# Matching an antibody to a mixed surface on TonB

A protein surface that mixes hydrocarbon, exposed backbone and charges of both signs sets a partner conflicting demands. Nonpolar patches reward close cover, but any polar group buried along with them gives up its water and needs a new partner. Such a site lies on the energy transducer TonB of Achromobacter pestifer, approached here by an antibody Fv. All structures and binding outcomes below come from computation, not experiment.

Target sequence, possibly a single domain: MAYAGQVKARIETALSTLDDTVTQRLRAAEPQAGAAQSWVARVWVDRHGTLSGLELDEQAGSAVERELRALLVGMPIGESPPEKLRLPIIMRLDWTEAPPPGNAEGTPPVVPH

Starting Fv: VH: QVQLVQSGAEVKKPGSSVKVSCKASGGSVRYLLISWVRQAPGQGLEWMGWINPFFDHANYAQKFQGRVIITADESSNTAYMELNSLKSEDTAVYYCAKAAFFDPPKKSKVDSVSLDIWGQGTMVTVSS VL: DIVLTQTPLSLPVSLGDQASISCRSSQSLLDEYGNSYIHWYLQKPGQSPKLLIYKTSERESGVPDRFSGSGSGTDFTLKISRVEAEDLGVYFCSQFDEDQQFTFGAGTKLELK

Here is the predicted structure of the unmutated complex.
Amino acid sequence: MAYAGQVKARIETALSTLDDTVTQRLRAAEPQAGAAQSWVARVWVDRHGTLSGLELDEQAGSAVERELRALLVGMPIGESPPEKLRLPIIMRLDWTEAPPPGNAEGTPPVVPH
Amino acid sequence: QVQLVQSGAEVKKPGSSVKVSCKASGGSVRYLLISWVRQAPGQGLEWMGWINPFFDHANYAQKFQGRVIITADESSNTAYMELNSLKSEDTAVYYCAKAAFFDPPKKSKVDSVSLDIWGQGTMVTVSS
Amino acid sequence: DIVLTQTPLSLPVSLGDQASISCRSSQSLLDEYGNSYIHWYLQKPGQSPKLLIYKTSERESGVPDRFSGSGSGTDFTLKISRVEAEDLGVYFCSQFDEDQQFTFGAGTKLELK
């Protein structure tokens, strides 16, 4: 419950801080580039509260899944999971399009915080 | 392709510390999971820990917890391993190595992780 | 913790021989999907280890097809169908567990009789 929300928030924060080149690579690796707004994910954490595994639904494609696993394995949650946490944690990860600088000339980026 | 180049050999006295560097090229260290592995003369391989530099988070082998510090510096594109309170049994070649993740054809609970690119090794000799 | 036991520790051969190296895990490495993985490295004299086989049976790029890996659960095998001089060295098996720990077998030295 609360722990799953922390894991989701950590992942989404990490995704929002990627370099532009990494974001562009992930977008290009989608089966339909730029089409996805979210992915269904299965997430494993170890007993010390560190992300240990990640699966995405098939719509993400294997290249995106591989890139996100390589990025996110070793991410600390900050707390150990509850002893009765069921693994994997199933969640929807929001994957919103970053505002493109060239397409938004004179318009500031949308920042949802 | 990523390459890992390590600092030169060191001779240290017992009780001192050593910090070995591992400079990456062909990619940013920020996105490389870097392991450290050592090999005492005539012995096998012993994993010490790894770092995910994107999160500045290291995970250590239980044997080395409390004695080893693994870090990374994006500006120099270099990972580091520092081993404290050196003893003669710490005499070894120290390697850095990059983790590799593979596309599974089927779902898997545990990621298939290997060490695909290794540095050349750094000999650390601890003697009085 | 998981212990990998390699046998034999020393394997004297003649060139052209078949060689077989065993790696046994103290615990089953099977995941909930029936997959289990170990990796094999070759360290030639004076060199860094190099990845040879990953995911139990997949050859790394440039590895000849005389190398094959197999096994599941607790028992894994590396075979060399016809040993060549360049194959001499120390072979290590390894695994990565749910607590994000790498472990290695003690090594098997493949050497000339």

Residues are numbered sequentially along each chain, not by an antibody convention. The heavy-chain loops cover a mostly nonpolar patch around TonB Ala14, Leu18 and Ala70 to Pro76, and reach Asp19, Trp44, Arg66 and Arg69. Light-chain CDR-L3 meets the stretch from TonB Asp46 to Ser52. Each candidate is compared with the reference, the best design so far, which at first is the starting Fv.

## Heavy-chain Lys109→Val

Lys109→Val, in CDR-H3, is predicted to impair binding, so lysine stays. Both side chains lie against TonB Trp44, on a strand. Lysine offers an indole ring a long aliphatic stem and a positive tip, and short, branched valine may be a poor substitute for either.

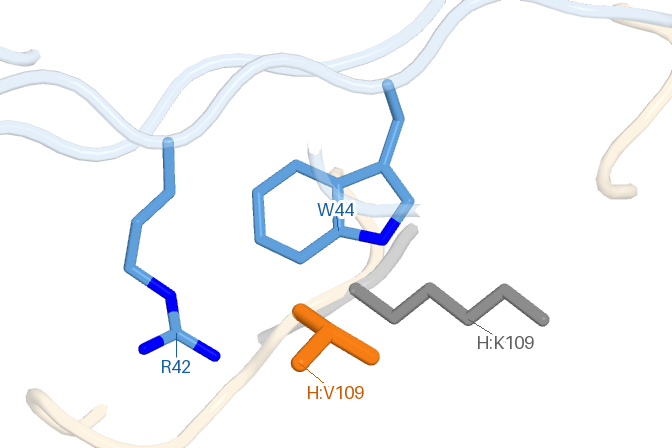
Heavy-chain Lys109→Val beside TonB Arg42 and Trp44, with the old side chain gray, the new one orange and target residues blue. The close-ups each come from a single predicted structure, whose polar contacts are dashed; the text follows the consensus of the predictions, so the two can differ.

## Heavy-chain Phe54→Arg / light-chain Asp99→Ser

With Phe54→Arg in CDR-H2 and Asp99→Ser in CDR-L3, the Fv is predicted to bind much more weakly, and neither is kept. The phenyl ring covers TonB Ala14, Leu18 and Leu71, whereas arginine hydrogen-bonds to the backbone of Ala14 and Leu71. Serine gives up the salt bridge to TonB Arg47 and only grazes Asp46. Lost nonpolar cover and lost charge pairing could both contribute.

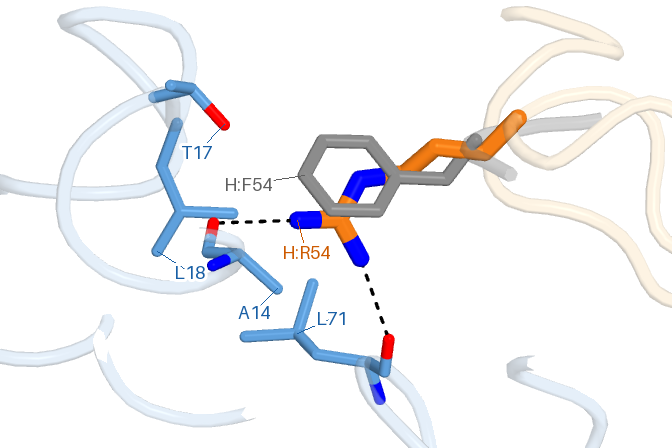
Heavy-chain Phe54→Arg near TonB Ala14, Thr17, Leu18 and Leu71.

## Heavy-chain Asp103→Gln / light-chain Asp99→Tyr

Combining Asp103→Gln in CDR-H3 with Asp99→Tyr in CDR-L3 is predicted to impair binding severely, leaving the reference unchanged. The aspartates form salt bridges with TonB Arg66 and Arg47, respectively, and both replacements are neutral. The complex cannot be modelled reliably, so the new contacts are unknown and lost charge pairing is only a plausible cause.

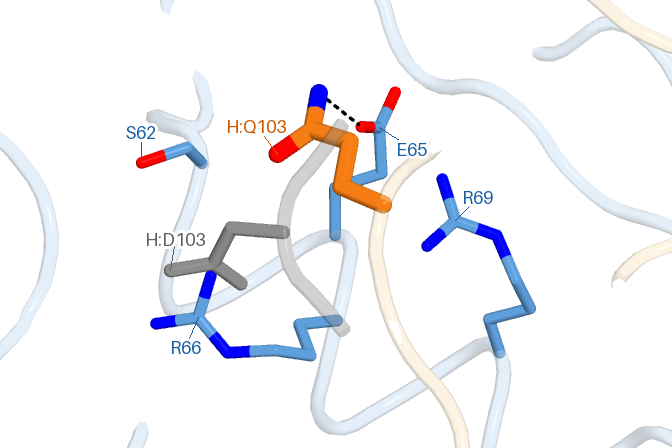
Heavy-chain Asp103→Gln with TonB Ser62, Glu65, Arg66 and Arg69.

## Heavy-chain Phe101→Tyr / light-chain Glu98→Arg

The candidate carrying Phe101→Tyr in CDR-H3 and Glu98→Arg in CDR-L3 is predicted to bind far more weakly and is set aside. Tyrosine keeps phenylalanine's contacts with TonB Ala70 and Val73. Glutamate only brushes TonB Asp46 and Ser52, while arginine reaches Trp44, and light-chain Gln100 loses its hydrogen bond to Asp46. A disturbed CDR-L3 may be responsible, as may a hydroxyl brought near a nonpolar patch.

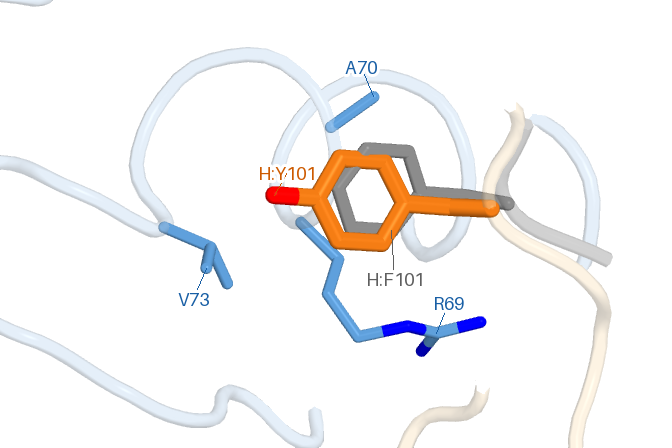
Heavy-chain Phe101→Tyr beside TonB Arg69, Ala70 and Val73.

## Light-chain Asp99→Lys

On its own, Asp99→Lys in CDR-L3 is predicted to weaken binding, and aspartate is retained. The salt bridge to TonB Arg47 disappears, and lysine makes only glancing contact with Asp46. Serine, tyrosine and lysine all lack the negative charge, which suggests that this position is best matched to the target's arginine.

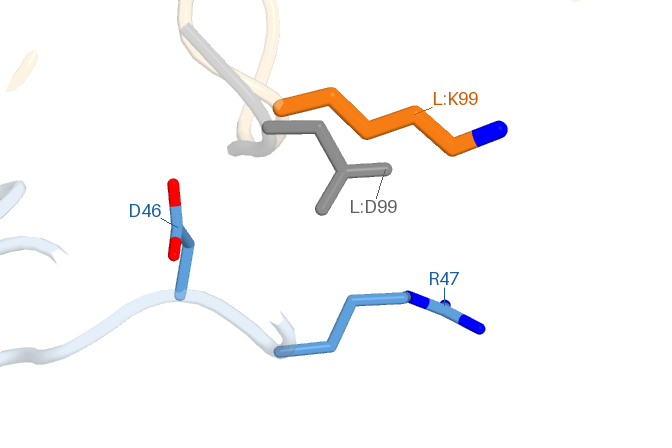
Light-chain Asp99→Lys next to TonB Asp46 and Arg47.

## Heavy-chain Phe101→Trp

Binding is predicted to suffer with Phe101→Trp in CDR-H3, so phenylalanine remains. The indole still meets TonB Ala70 and Val73 and adds Arg69, while heavy-chain His57 gains a hydrogen bond to TonB Thr50. These gains do not explain the result; the larger ring may simply fit less comfortably.

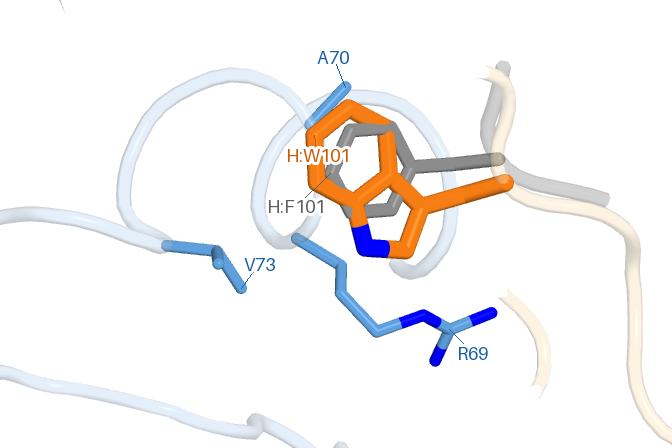
Heavy-chain Phe101→Trp against TonB Arg69, Ala70 and Val73.

## Heavy-chain Lys107→Gly / light-chain Gln101→His

Together, Lys107→Gly in CDR-H3 and Gln101→His in CDR-L3 are predicted to improve binding, and this candidate becomes the reference. Lysine scarcely reaches TonB Glu55, but glycine hydrogen-bonds to it through the backbone, perhaps because its conformational freedom lets the loop approach. Neither light-chain residue makes a lasting target contact.

Elsewhere, heavy-chain Arg30 gains a salt bridge to TonB Asp19 and heavy-chain Tyr31 reaches Leu18, while CDR-H2 loses contacts with Leu71. With changes this widespread, neither mutation can take the credit alone.

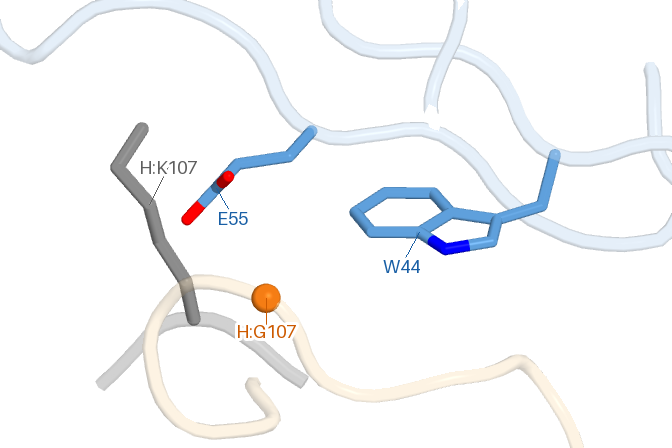
Heavy-chain Lys107→Gly near TonB Trp44 and Glu55, with the old binder superimposed on the new pose.

## Heavy-chain Lys109→Pro

Lys109→Pro, in CDR-H3, is predicted to impair binding sharply and is not adopted. Proline still touches TonB Trp44, but heavy-chain Tyr31 and Phe101 lose contact with TonB Leu18 and Arg69, respectively. Like valine, proline lacks lysine's reach and charge, and its constrained backbone may also shift the loop.

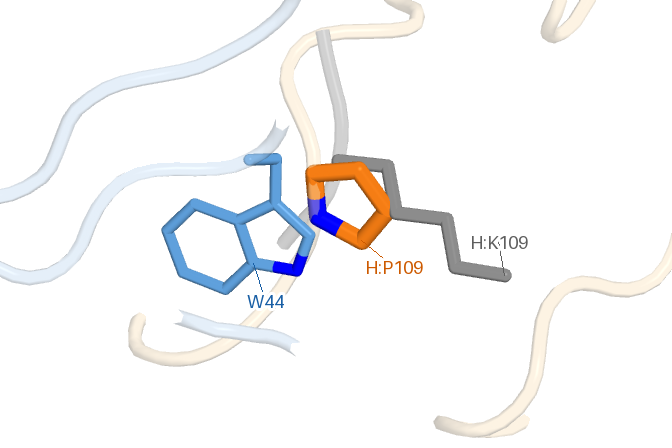
Heavy-chain Lys109→Pro beside TonB Trp44.

## Heavy-chain Asp111→Pro

With Asp111→Pro, also in CDR-H3, the Fv is predicted to bind more tightly, making this the new reference. The aspartate pairs with TonB Arg69 in the starting design but has no stable partner by this stage, and proline finds none either. Heavy-chain Phe101 and Phe102 even lose their contacts with Arg69. The contacts leave the gain unexplained, though proline might stiffen the loop or remove the cost of desolvating an unpaired charge.

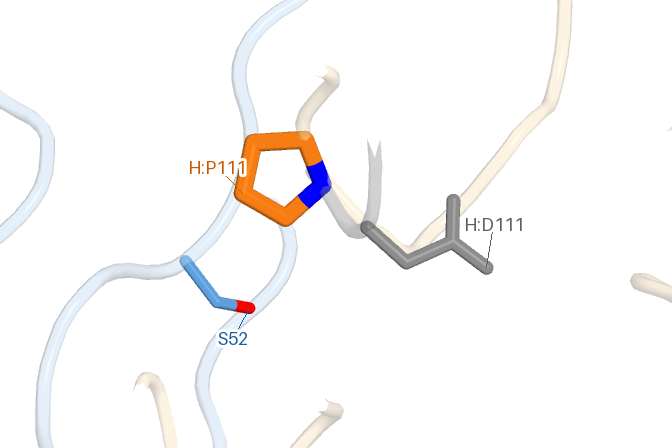
Heavy-chain Asp111→Pro near TonB Ser52.

## Heavy-chain Arg30→Glu/Gly107→Gln

Arg30→Glu in CDR-H1, joined by Gly107→Gln in CDR-H3, is predicted to weaken binding greatly, and both are dropped. Arginine hydrogen-bonds to the backbone of TonB Thr17 and pairs with Asp19, whereas glutamate places a like charge beside Asp19. Glutamine loses glycine's backbone bond to TonB Glu55. Either the repulsion or the lost bond could matter.

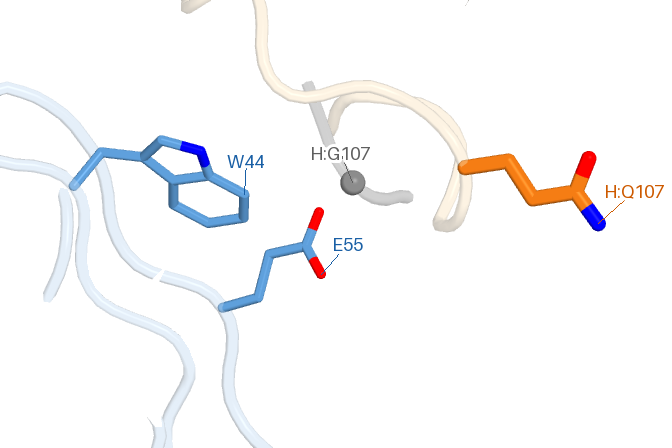
Heavy-chain Gly107→Gln with TonB Trp44 and Glu55.

## Light-chain Gln100→Pro

The CDR-L3 mutation Gln100→Pro is predicted to make binding far weaker, so glutamine stays. Glutamine hydrogen-bonds to TonB Asp46 and the backbone of Thr50 and Leu51, and rests against Ser52. Proline, which cannot donate a hydrogen bond, holds no steady contact. Its loss of this polar network probably accounts for much of the decline.

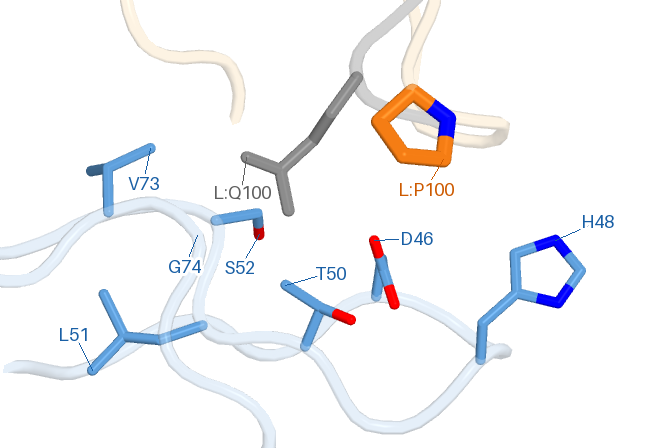
Light-chain Gln100→Pro among TonB Asp46, Thr50, Leu51 and Ser52.

## Heavy-chain Ser108→Trp / light-chain Glu98→Tyr

Introducing Ser108→Trp in CDR-H3 and Glu98→Tyr in CDR-L3 is predicted to impair binding heavily, and the reference stands. Serine skims TonB Trp44, and tryptophan does little more with Trp44 and Glu55. Tyrosine, like glutamate, hardly meets TonB Asp46. Heavy-chain Tyr31 slips off TonB Leu18, but the contacts offer little explanation for so large a loss.

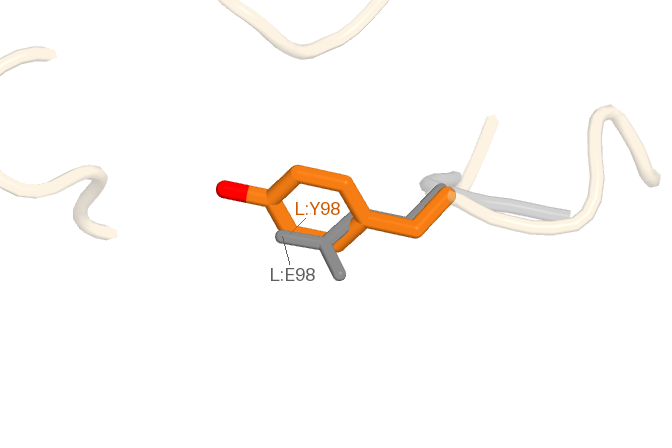
Light-chain Glu98→Tyr, with no target residue close enough to be drawn.

## Light-chain Gln100→Ile

The Gln100→Ile candidate, altered in CDR-L3, is predicted to bind more weakly and goes no further. Isoleucine nestles against TonB Thr50, Ser52 and Val73 but loses glutamine's hydrogen bonds, and light-chain Asp99 now sits near the like charge of TonB Asp46. Set beside proline, this suggests that filling the space recovers something, while polar pairing serves better.

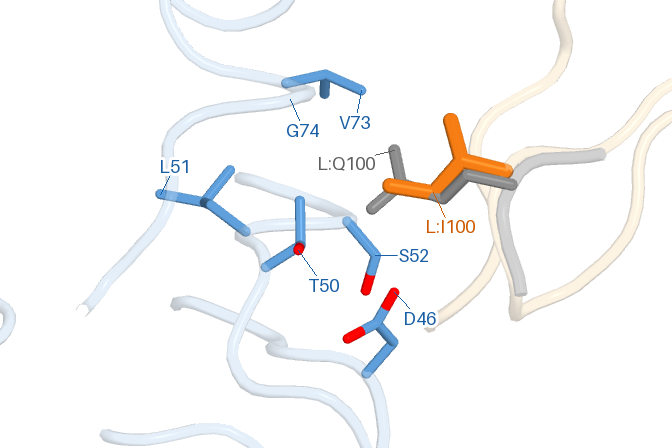
Light-chain Gln100→Ile with TonB Asp46, Thr50, Ser52 and Val73.

## Heavy-chain Arg30→Lys

Arg30→Lys, in CDR-H1, is predicted to leave binding essentially unchanged, and the reference keeps arginine. Lysine preserves the salt bridge to TonB Asp19 but not the bond to the Thr17 backbone. Given the earlier glutamate candidate, positive charge seems more important here than the particular group carrying it.

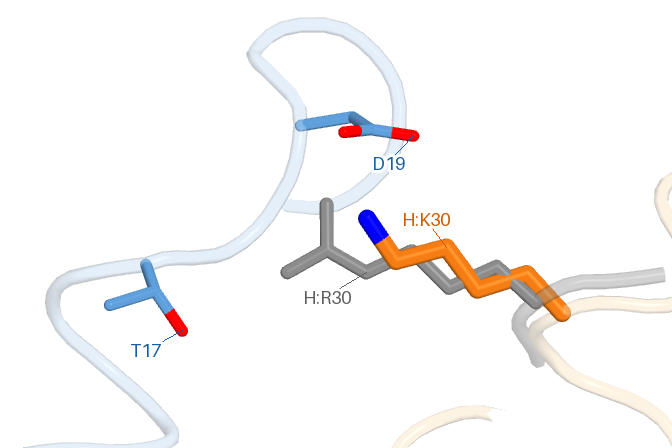
Heavy-chain Arg30→Lys beside TonB Thr17 and Asp19.

## Heavy-chain Tyr31→Asn

Tyr31→Asn, next along CDR-H1, is predicted to impair binding and is not carried forward. Tyrosine spreads over TonB Leu18, Asp19, Val22 and Leu71 and hydrogen-bonds to both the side chain and backbone of Asp19. Asparagine retains only a hydrogen bond to Asp19, so the ring's nonpolar cover is probably much of what is missing.

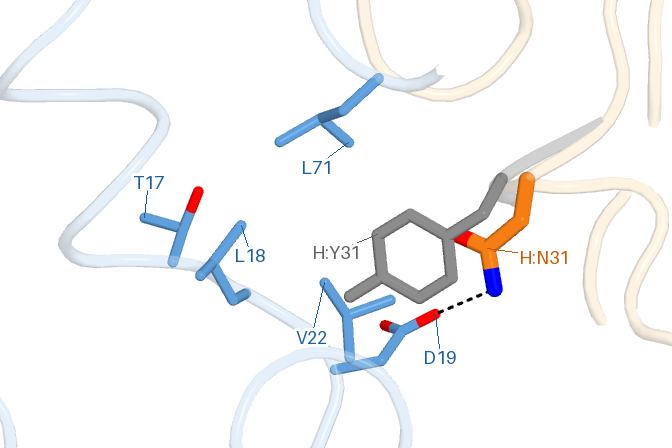
Heavy-chain Tyr31→Asn near TonB Leu18, Asp19, Val22 and Leu71.

## Heavy-chain Asn52→Arg

Asn52→Arg, in CDR-H2, is predicted to improve binding and enters the reference. Asparagine hydrogen-bonds to the backbone of TonB Val73. Arginine keeps that bond, adds the Ala70 backbone and lies along Gly74. A helix ends here, and its exposed carbonyls plausibly suit a long, positively charged donor. Meanwhile, heavy-chain Phe55 trades TonB Ala14 for Gly74, and light-chain Asp99 gains a hydrogen bond to TonB His48.

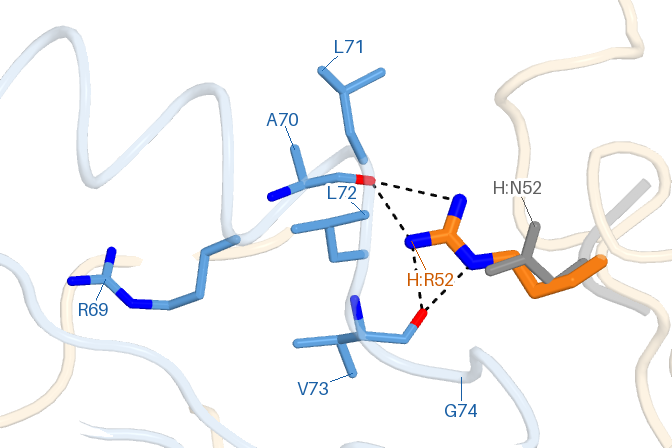
Heavy-chain Asn52→Arg beside the TonB segment from Arg69 to Gly74.

## Heavy-chain Tyr31→Gln/Lys109→Tyr

With Tyr31→Gln in CDR-H1 and Lys109→Tyr in CDR-H3, the Fv is predicted to bind more weakly, and neither is retained. Glutamine keeps a hydrogen bond to TonB Asp19 and contact with Val22 but leaves Leu18 and Leu71. The new tyrosine meets TonB Trp44, as lysine does, and adds Ser52. The result agrees with earlier losses at both positions, though it cannot be divided between them.

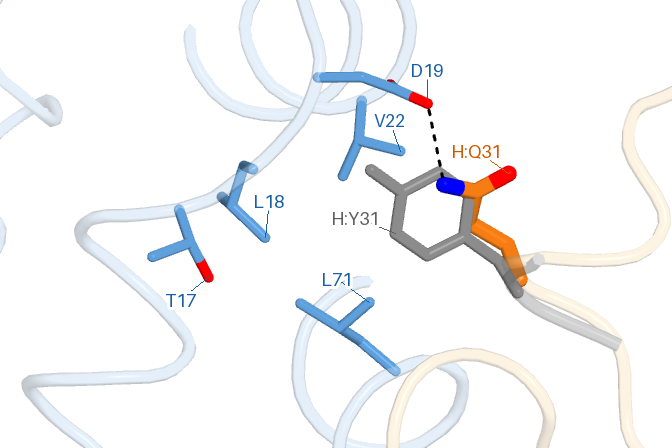
Heavy-chain Tyr31→Gln near TonB Leu18, Asp19, Val22 and Leu71.

## What the site asks of a binder

The best design carries heavy-chain Asn52→Arg/Lys107→Gly/Asp111→Pro and light-chain Gln101→His. It is predicted to bind far more tightly than the starting Fv, and its interface is modelled with confidence.

Final Fv: VH: QVQLVQSGAEVKKPGSSVKVSCKASGGSVRYLLISWVRQAPGQGLEWMGWIRPFFDHANYAQKFQGRVIITADESSNTAYMELNSLKSEDTAVYYCAKAAFFDPPKGSKVPSVSLDIWGQGTMVTVSS VL: DIVLTQTPLSLPVSLGDQASISCRSSQSLLDEYGNSYIHWYLQKPGQSPKLLIYKTSERESGVPDRFSGSGSGTDFTLKISRVEAEDLGVYFCSQFDEDQHFTFGAGTKLELK

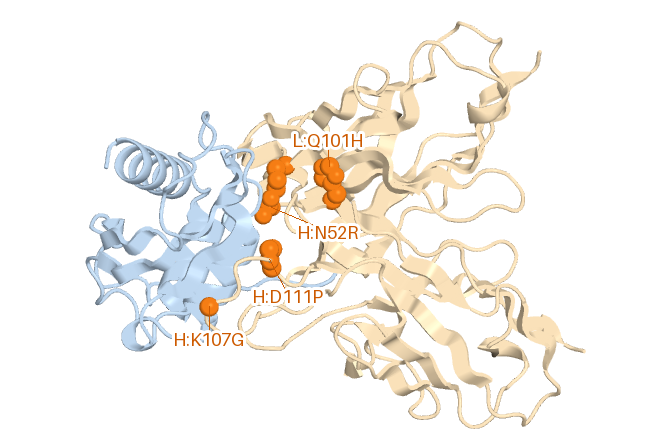
The final complex, with TonB pale blue, the Fv pale orange and side chains that differ from the start as orange spheres.

Over the nonpolar patch, the predictions favor aromatic cover: heavy-chain Tyr31 on TonB Leu18, Val22 and Leu71, and heavy-chain Phe101 on Ala70 and Val73. Heavy-chain Phe54 and Phe55 extend that cover, though neither is tested alone. Exposed target backbone is best met by hydrogen-bond donors, with heavy-chain Arg52 at Ala70 and Val73, and light-chain Gln100 at Thr50 and Leu51.

Around the edges, they favor an acid at light-chain 99 for TonB Arg47, lysine at heavy-chain 109 for Trp44, and a base at heavy-chain 30 near Asp19, although the final Arg30 bonds only to the Thr17 backbone. Heavy-chain Asp103 pairs with TonB Arg66 and Arg69, but its value is not isolated. Within CDR-H3, proline is favored at 111, where it ends up against TonB Ser52, and glycine at 107 has support only from paired mutations.

The predictions argue against reversing paired charges, replacing heavy-chain Tyr31 with an amide, enlarging heavy-chain Phe101, exchanging the hydrogen bonds of light-chain Gln100 for nonpolar bulk, and placing proline at heavy-chain 109 or light-chain 100.